The site on this arrestin-like N-terminal domain-containing protein from Thermogutta sp. poses a mixed chemical problem. Its strands display hydrophobic side chains among arginines and glutamates, so a binder must cover greasy surface without burying charges unpaired. The binder is a nanobody, numbered sequentially along its chain rather than by an antibody scheme. All structures and binding outcomes here are computed, not measured.

Target: MEPTILVRLDSPRTTFQPGETLSGEFRLEGATREQLRAVELSVLWYTDGKGDQDLHVRHFERWAPETGDVIIPGRAFRFSTVLPKSPLSYDGLILRIRWCLRLRVFLKEGGEVHEEIPFRLGRTAPARVKLA

Starting nanobody: EVQLVESGGGLVQAGGSLRLSCAASGSDIKFHVSRWYRQAPGKQRELVASILYDGSADYVDSVKGRFTISRDNAENTLYLQMNSLKPEDTAVYYCWDVDLRKGSKDYWGQGTQVTVSS

Structure prediction before any mutation:
Amino acid sequence: MEPTILVRLDSPRTTFQPGETLSGEFRLEGATREQLRAVELSVLWYTDGKGDQDLHVRHFERWAPETGDVIIPGRAFRFSTVLPKSPLSYDGLILRIRWCLRLRVFLKEGGEVHEEIPFRLGRTAPARVKLA
Amino acid sequence: EVQLVESGGGLVQAGGSLRLSCAASGSDIKFHVSRWYRQAPGKQRELVASILYDGSADYVDSVKGRFTISRDNAENTLYLQMNSLKPEDTAVYYCWDVDLRKGSKDYWGQGTQVTVSS
Repeated sequence: MEPTILVRLDSPRTTFQPGETLSGEFRLEGATREQLRAVELSVLWYTDGKGDQDLHVRHFERWAPETGDVIIPGRAFRFSTVLPKSPLSYDGLILRIRWCLRLRVFLKEGGEVHEEIPFRLGRTAPARVKLA
Repeated sequence: EVQLVESGGGLVQAGGSLRLSCAASGSDIKFHVSRWYRQAPGKQRELVASILYDGSADYVDSVKGRFTISRDNAENTLYLQMNSLKPEDTAVYYCWDVDLRKGSKDYWGQGTQVTVSS
């Protein structure tokens, strides 16, 4: 039986401003504790485009029975992190900067289930704000 | 393939200091989430310290103010500076790393023994 990852953000928006808190909860359904090798939660940004991809982790949490962590299927686990000033999300032709919340669940028998929730950091186009 | 090799453990009297090293090969540690864990006899392996690519660090309460995690990207090496050591710090210390670009393939070192005598 393969687990289902359920994620709920406290603010169900897709765009956040620098310095805001990204928070919410996740829970795992459809698996037993004995089936789980590890669960990882990441808030990260990566580059997408020409050249080598960079990936930078802003927030990271991991639970594994091997290291004495407790993960209980069906139980809500809360997460919270303050988003930085930079880099902002960027959709250029040559280079893109993408932000996401990522959940990964690893099974003892092998394999992985994952959920990725993209979001933007910074102002949402197409606002044209003229500043003096 | 990533390999992690710890060194710097040993026997030290209470109040003393040790510096552990974890040399990484096969991948650039600058892209990793890196941690130190420890396992005392008869206990489960526990987190000691964690460091992100931007150098931000977090510690278990029992070691705050005494231990410092750091890394040298040029030498591809993770460190744990342990000061004011106590007998309850006696354990095998393990470095752990994951490169999130390559999926969640995590890697463990073989461990280094730290023994703190009273």

Each variant changes the running best, which is initially the starting nanobody.

Problem: Is the V33I/S104D variant predicted to bind less or more avidly than the running best?

Solution: Less avidly. In CDR1, isoleucine covers target V57 and F60 as valine did. In CDR3, aspartate gives up serine's hydrogen bond to target R104 and its contact with target F106. The backbone of binder G103 now bonds to that arginine, but apparently does not compensate.

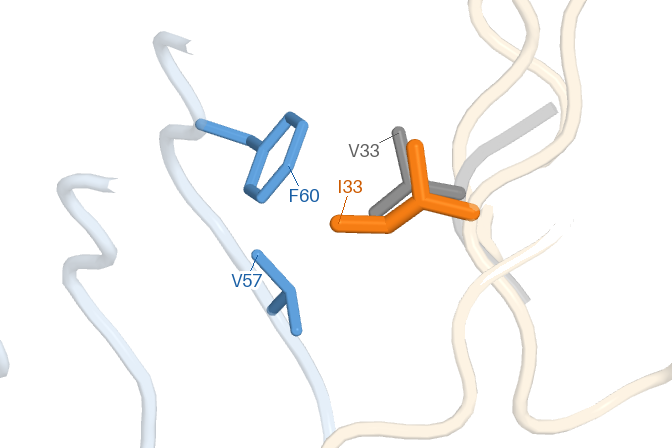
V33I beside target V57 and F60, with the old side chain gray, the new one orange and target residues blue. Only one of the repeated predictions is pictured each time, with dashes for its possible hydrogen bonds; some don't hold up in repeat predictions, and the text doesn't count them.

Problem: Would L52W/R101L hurt the binder's predicted grip?

Solution: Yes, severely. Binder L52 in CDR2 rests against target R58, and binder R101 in CDR3 against target L55. The variant has no reliable pose, so whether added bulk or lost charge is responsible remains open.

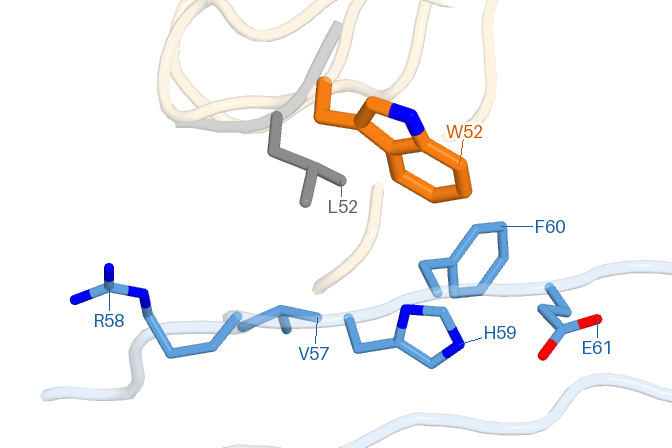
L52W with target V57 through E61.

Problem: Tag the predicted binding of R35K/D106E as better, worse or a tie.

Solution: Much worse. Binder R35 lies against target F60, while binder D106 in CDR3 forms salt bridges with target R37 and R62. Both changes preserve charge, yet the binder cannot be placed with confidence, suggesting that shape or reach matters at one or both positions.

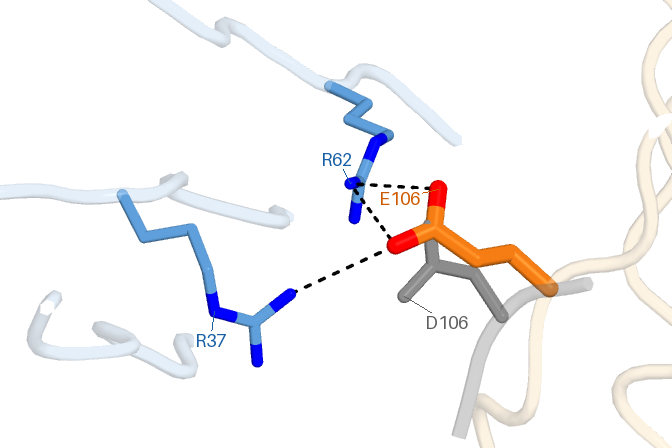
D106E with target R37 and R62.

Problem: Is L52F/S104A/D106Y predicted to strengthen or weaken binding?

Solution: To weaken it greatly, leaving no dependable pose. Tyrosine cannot reproduce the two salt bridges of binder D106, a plausible cause. However, the changes at 52 and 104 also alter residues touching target R58 and R104.

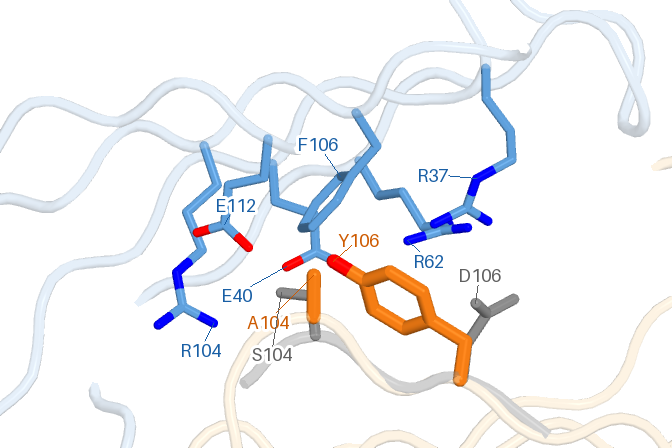
D106Y and S104A laid onto the earlier pose, near target R37, R62, R104 and F106.

Problem: Suppose F31L/Y53L/R101T is introduced. What happens to predicted binding?

Solution: It falls sharply. In the running best, binder F31 grazes target D54 and L55, binder Y53 meets target H56, and binder R101 meets target L55. All three changes shrink side chains along one stretch, but without a credible pose none can be singled out.

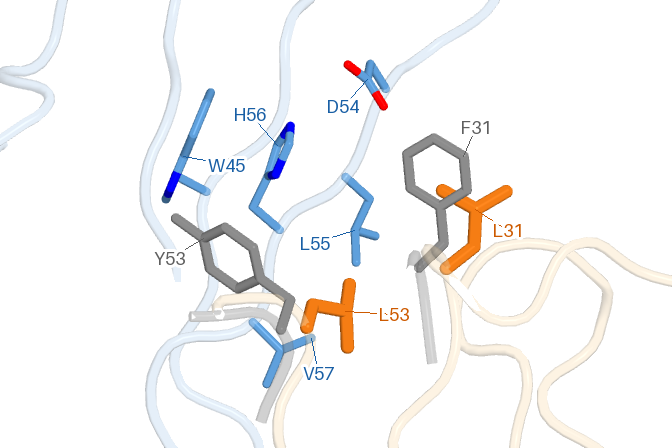
Y53L and F31L near target D54, L55, H56 and V57.

Problem: Should W96D/R101Y bind less or more avidly in the prediction?

Solution: Far less avidly, with no settled pose. Binder W96 lies against target F60 and R62. Aspartate replaces that broad ring with a small charge poorly suited to phenylalanine, although the change at 101, beside target L55, may contribute.

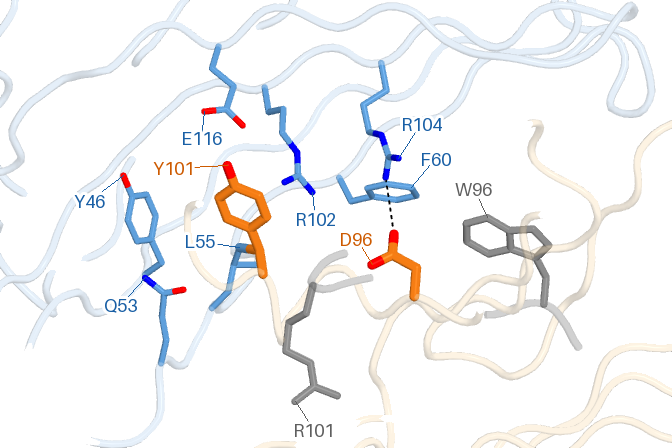
R101Y and W96D near target L55, F60, R102 and R104.

Problem: Would Y53L/K105A hurt the modelled grip?

Solution: No, it would improve it, and the variant becomes the running best. Where tyrosine touched only target H56, leucine also reaches the hydrophobic L55 and V57. Position 105 makes no steady contact either way.

Binder V98 gains contact with target E40, binder L100 with target L55, and the backbone of binder D99 bonds to target R104. These gains seem to outweigh losses that include the salt bridge from binder D54 to target R58. Y53L also appeared in the previous triple change, which points to its partners there as the trouble.

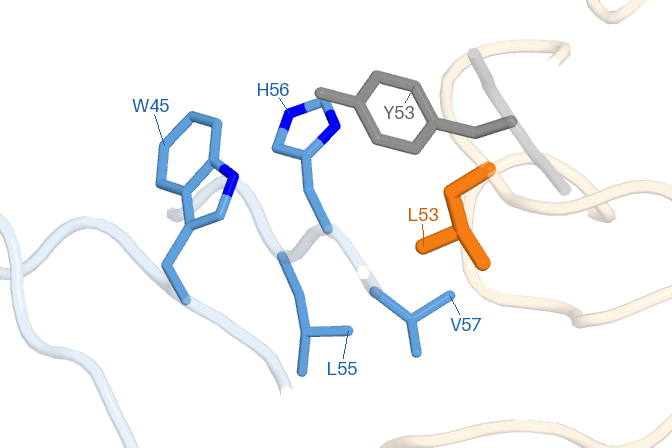
Y53L with target W45, L55, H56 and V57.

Problem: Tag W96D/S104Y as better, worse or a tie for predicted binding.

Solution: Much worse, and the pose is uncertain. Binder S104 bonds to target R104 through the backbone, which tyrosine could in principle preserve. Suspicion falls on again removing the tryptophan from target F60 and R62, though W96D is not tested alone.

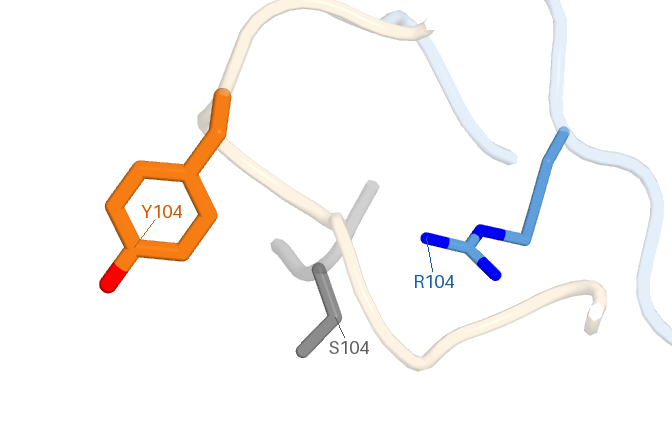
S104Y laid onto the earlier pose, with target R104.

Problem: Is L53N/S104M/A105K expected to strengthen or weaken binding?

Solution: To strengthen it, so all three changes carry forward. Asparagine keeps contact with target H56 and replaces leucine's packing with hydrogen bonds to the backbone of target L55 and V57. An amide suits exposed strand backbone, which may explain the gain. Methionine retains the backbone bond to target R104, and the restored lysine merely brushes target F106.

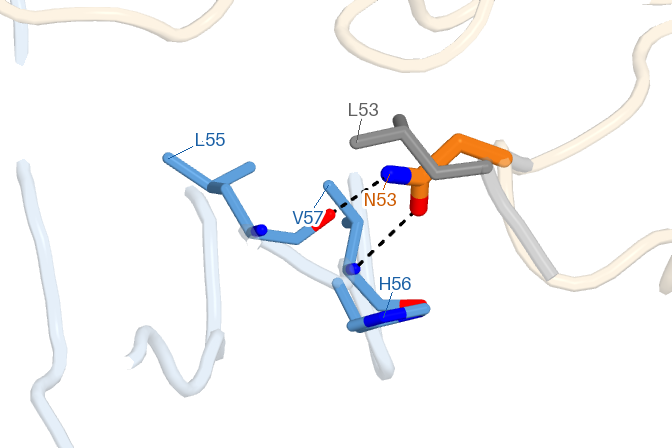
L53N with target L55, H56 and V57.

Problem: If N53S/R101F is introduced, what happens to predicted binding?

Solution: It drops steeply. The shorter serine keeps the bond to the backbone of target V57 but loses L55 and H56. Phenylalanine settles against target Q53 and L55, which arginine only skimmed, yet binder D99 loses its backbone bond to target R104. The extra packing appears not to repay the missing hydrogen bonds.

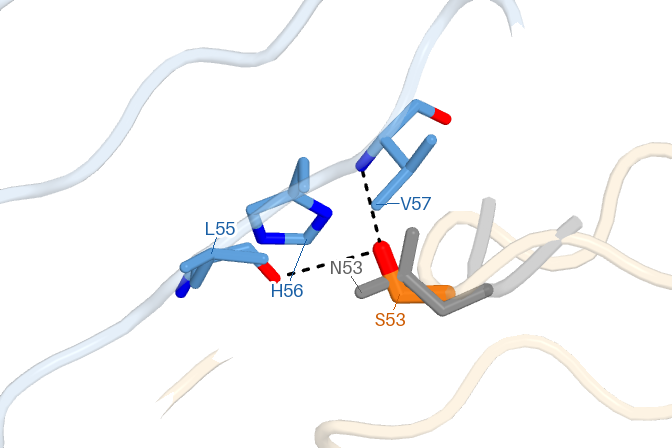
N53S with target L55, H56 and V57.

Problem: Is F31D/D106Q predicted to bind less or more avidly?

Solution: Far less avidly, with no trustworthy pose. Binder F31 hardly touches target Q53 and L55. Binder D106 sits near the like charges of target E40 and E66, but neutralizing it also forfeits the salt bridges to target R37 and R62, probably a poor trade.

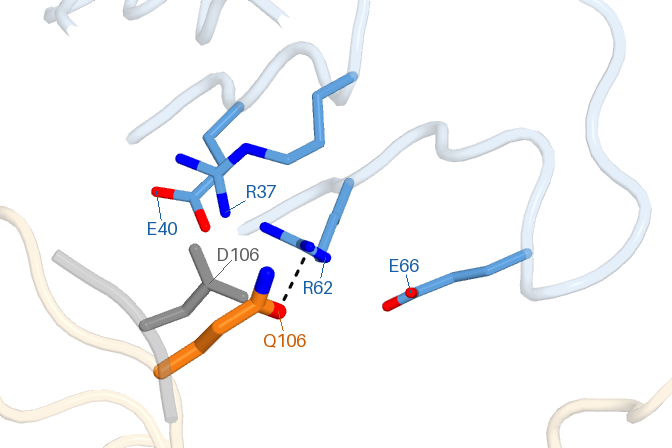
D106Q with target R37, E40, R62 and E66.

Problem: Would D54I/W96Y hurt the predicted grip?

Solution: Yes, it would weaken it. Isoleucine lies against target H56 and R58, whereas aspartate only grazed target V57. Tyrosine hydrogen-bonds to target E40 and R62 but loses tryptophan's contact with target F60. Covering that ring may be worth more than the new polar contacts.

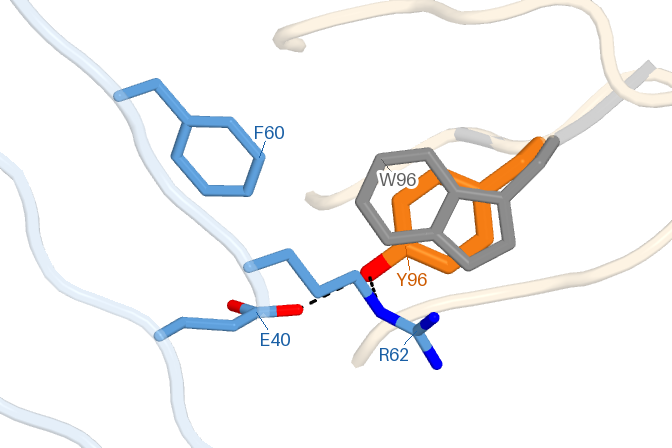
W96Y with target E40, F60 and R62.

Problem: Tag the modelled binding of N53Q/D106H as better, worse or a tie.

Solution: Worse. Glutamine reproduces asparagine's contacts, which directs attention to position 106. Histidine hydrogen-bonds to target E40 and R62 and touches target F106, but both salt bridges disappear. So do the bond from binder D99 to target R104 and the contact of binder W108 with target E66.

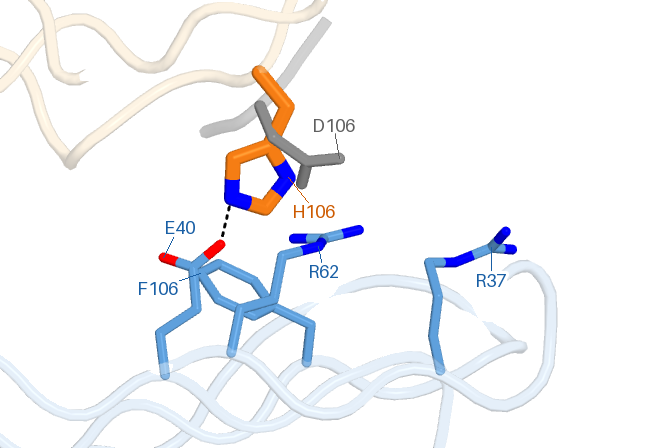
D106H with target R37, E40, R62 and F106.

Problem: Is F31Y/N53T/D106Q predicted to strengthen or weaken binding?

Solution: To weaken it greatly, and no convincing pose emerges. Position 106 again loses the charge that pairs with target R37 and R62. Threonine may also fall short of asparagine's backbone bonds, while position 31 had little contact to lose.

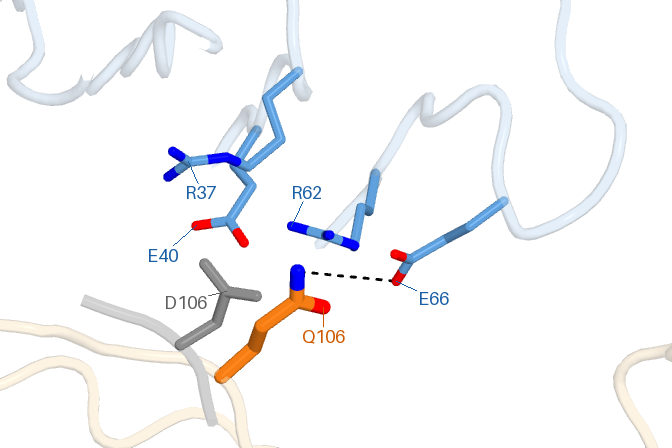
D106Q among target R37, E40, R62 and E66.

Problem: Suppose W96Y/L100G is introduced. What happens to expected binding?

Solution: It decreases sharply, and the binder has no reliable placement. Binder L100 covers target L55 and V57 and makes a backbone bond to target R102. Glycine removes that hydrophobic side chain and may loosen CDR3. W96Y kept a pose when paired with D54I, so L100G probably adds to the damage.

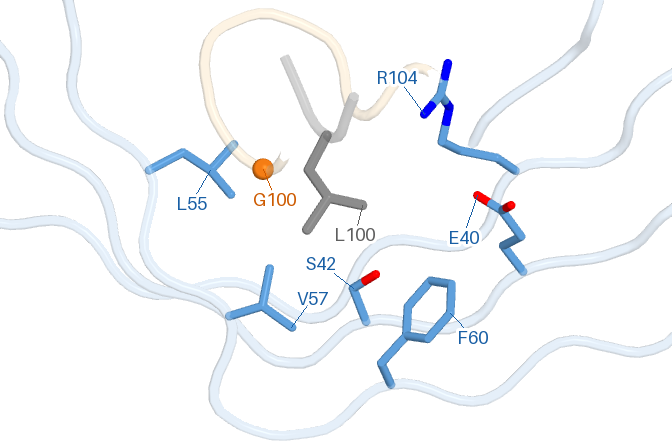
L100G near target L55, V57, F60 and R104.

Problem: Is I29S/F31R computed to bind less or more avidly?

Solution: More avidly, making it the running best. Neither new CDR1 side chain touches the target steadily, so their contacts do not explain the gain. Binder H32 now meets target L55 and framework R45 meets target T67, while binder N53 loses contact with target H56. The effect may be indirect.

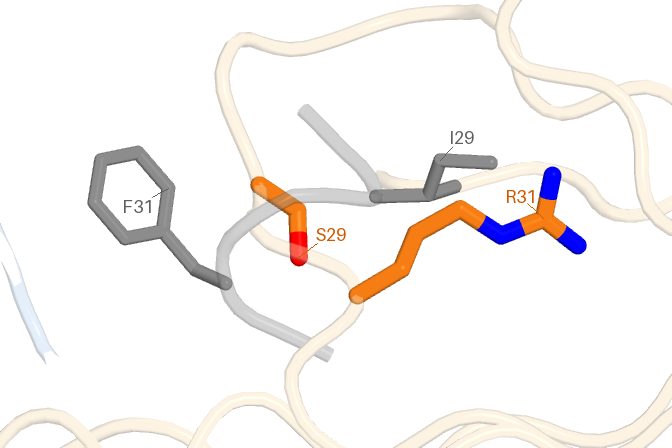
F31R and I29S, with the old binder laid onto the new pose and no target residue close enough to draw.

Problem: Would H32I/V33F hurt the predicted grip?

Solution: Yes, severely, leaving the pose unresolved. Binder H32 rests on target L55, and binder V33 on target V57 and F60. Phenylalanine may crowd a space that valine fills, though losing histidine could matter too.

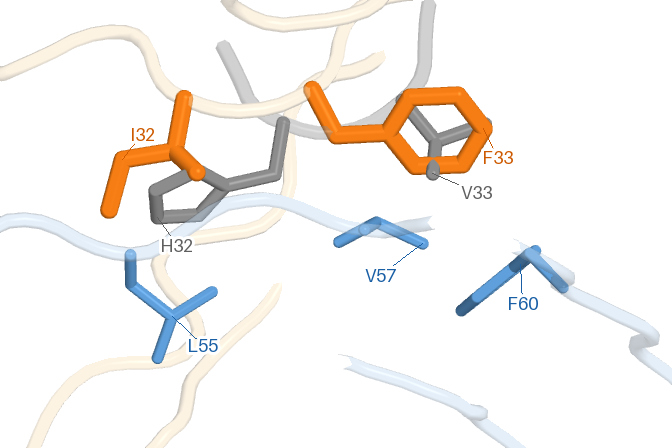
H32I and V33F with target L55, V57 and F60.

The best design overall carries I29S/F31R/Y53N/S104M relative to the start. It is predicted to bind far better, with a confidently modelled interface.

Final nanobody: EVQLVESGGGLVQAGGSLRLSCAASGSDSKRHVSRWYRQAPGKQRELVASILNDGSADYVDSVKGRFTISRDNAENTLYLQMNSLKPEDTAVYYCWDVDLRKGMKDYWGQGTQVTVSS

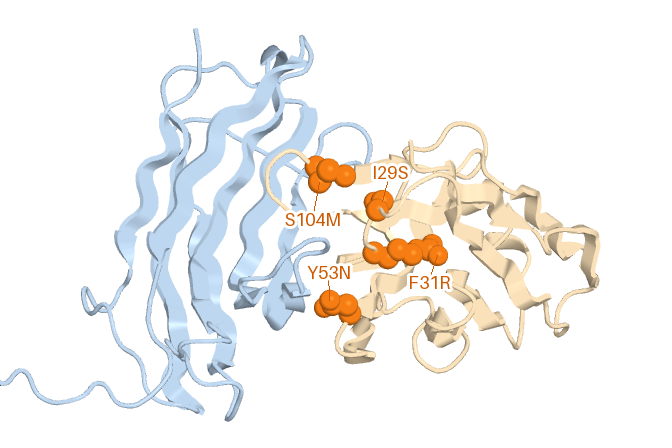
The final complex, with the target pale blue, the binder pale orange and side chains that differ from the start as orange spheres.

The predictions favor a binder that covers target L55, V57 and F60 with well-fitted hydrophobic side chains: valine at 33, tryptophan at 96 and leucine at 100, supported by binder H32, R35, L52 and V98. Around that patch, they favor asparagine at 53 for the backbone of target L55 and V57, and aspartate at 106 for target R37 and R62. CDR3 backbone bonds to target R102 and R104, a salt bridge from binder K102 to target E116, and framework contacts with the target's P65 to G68 loop complete the interface.

The predictions argue against shrinking binder 96 or 100, enlarging 33 or 52, or replacing D106, even with glutamate. Every variant that replaces binder R101 also fares poorly, despite its modest contacts. Because the changes always come in groups, these preferences remain inferences.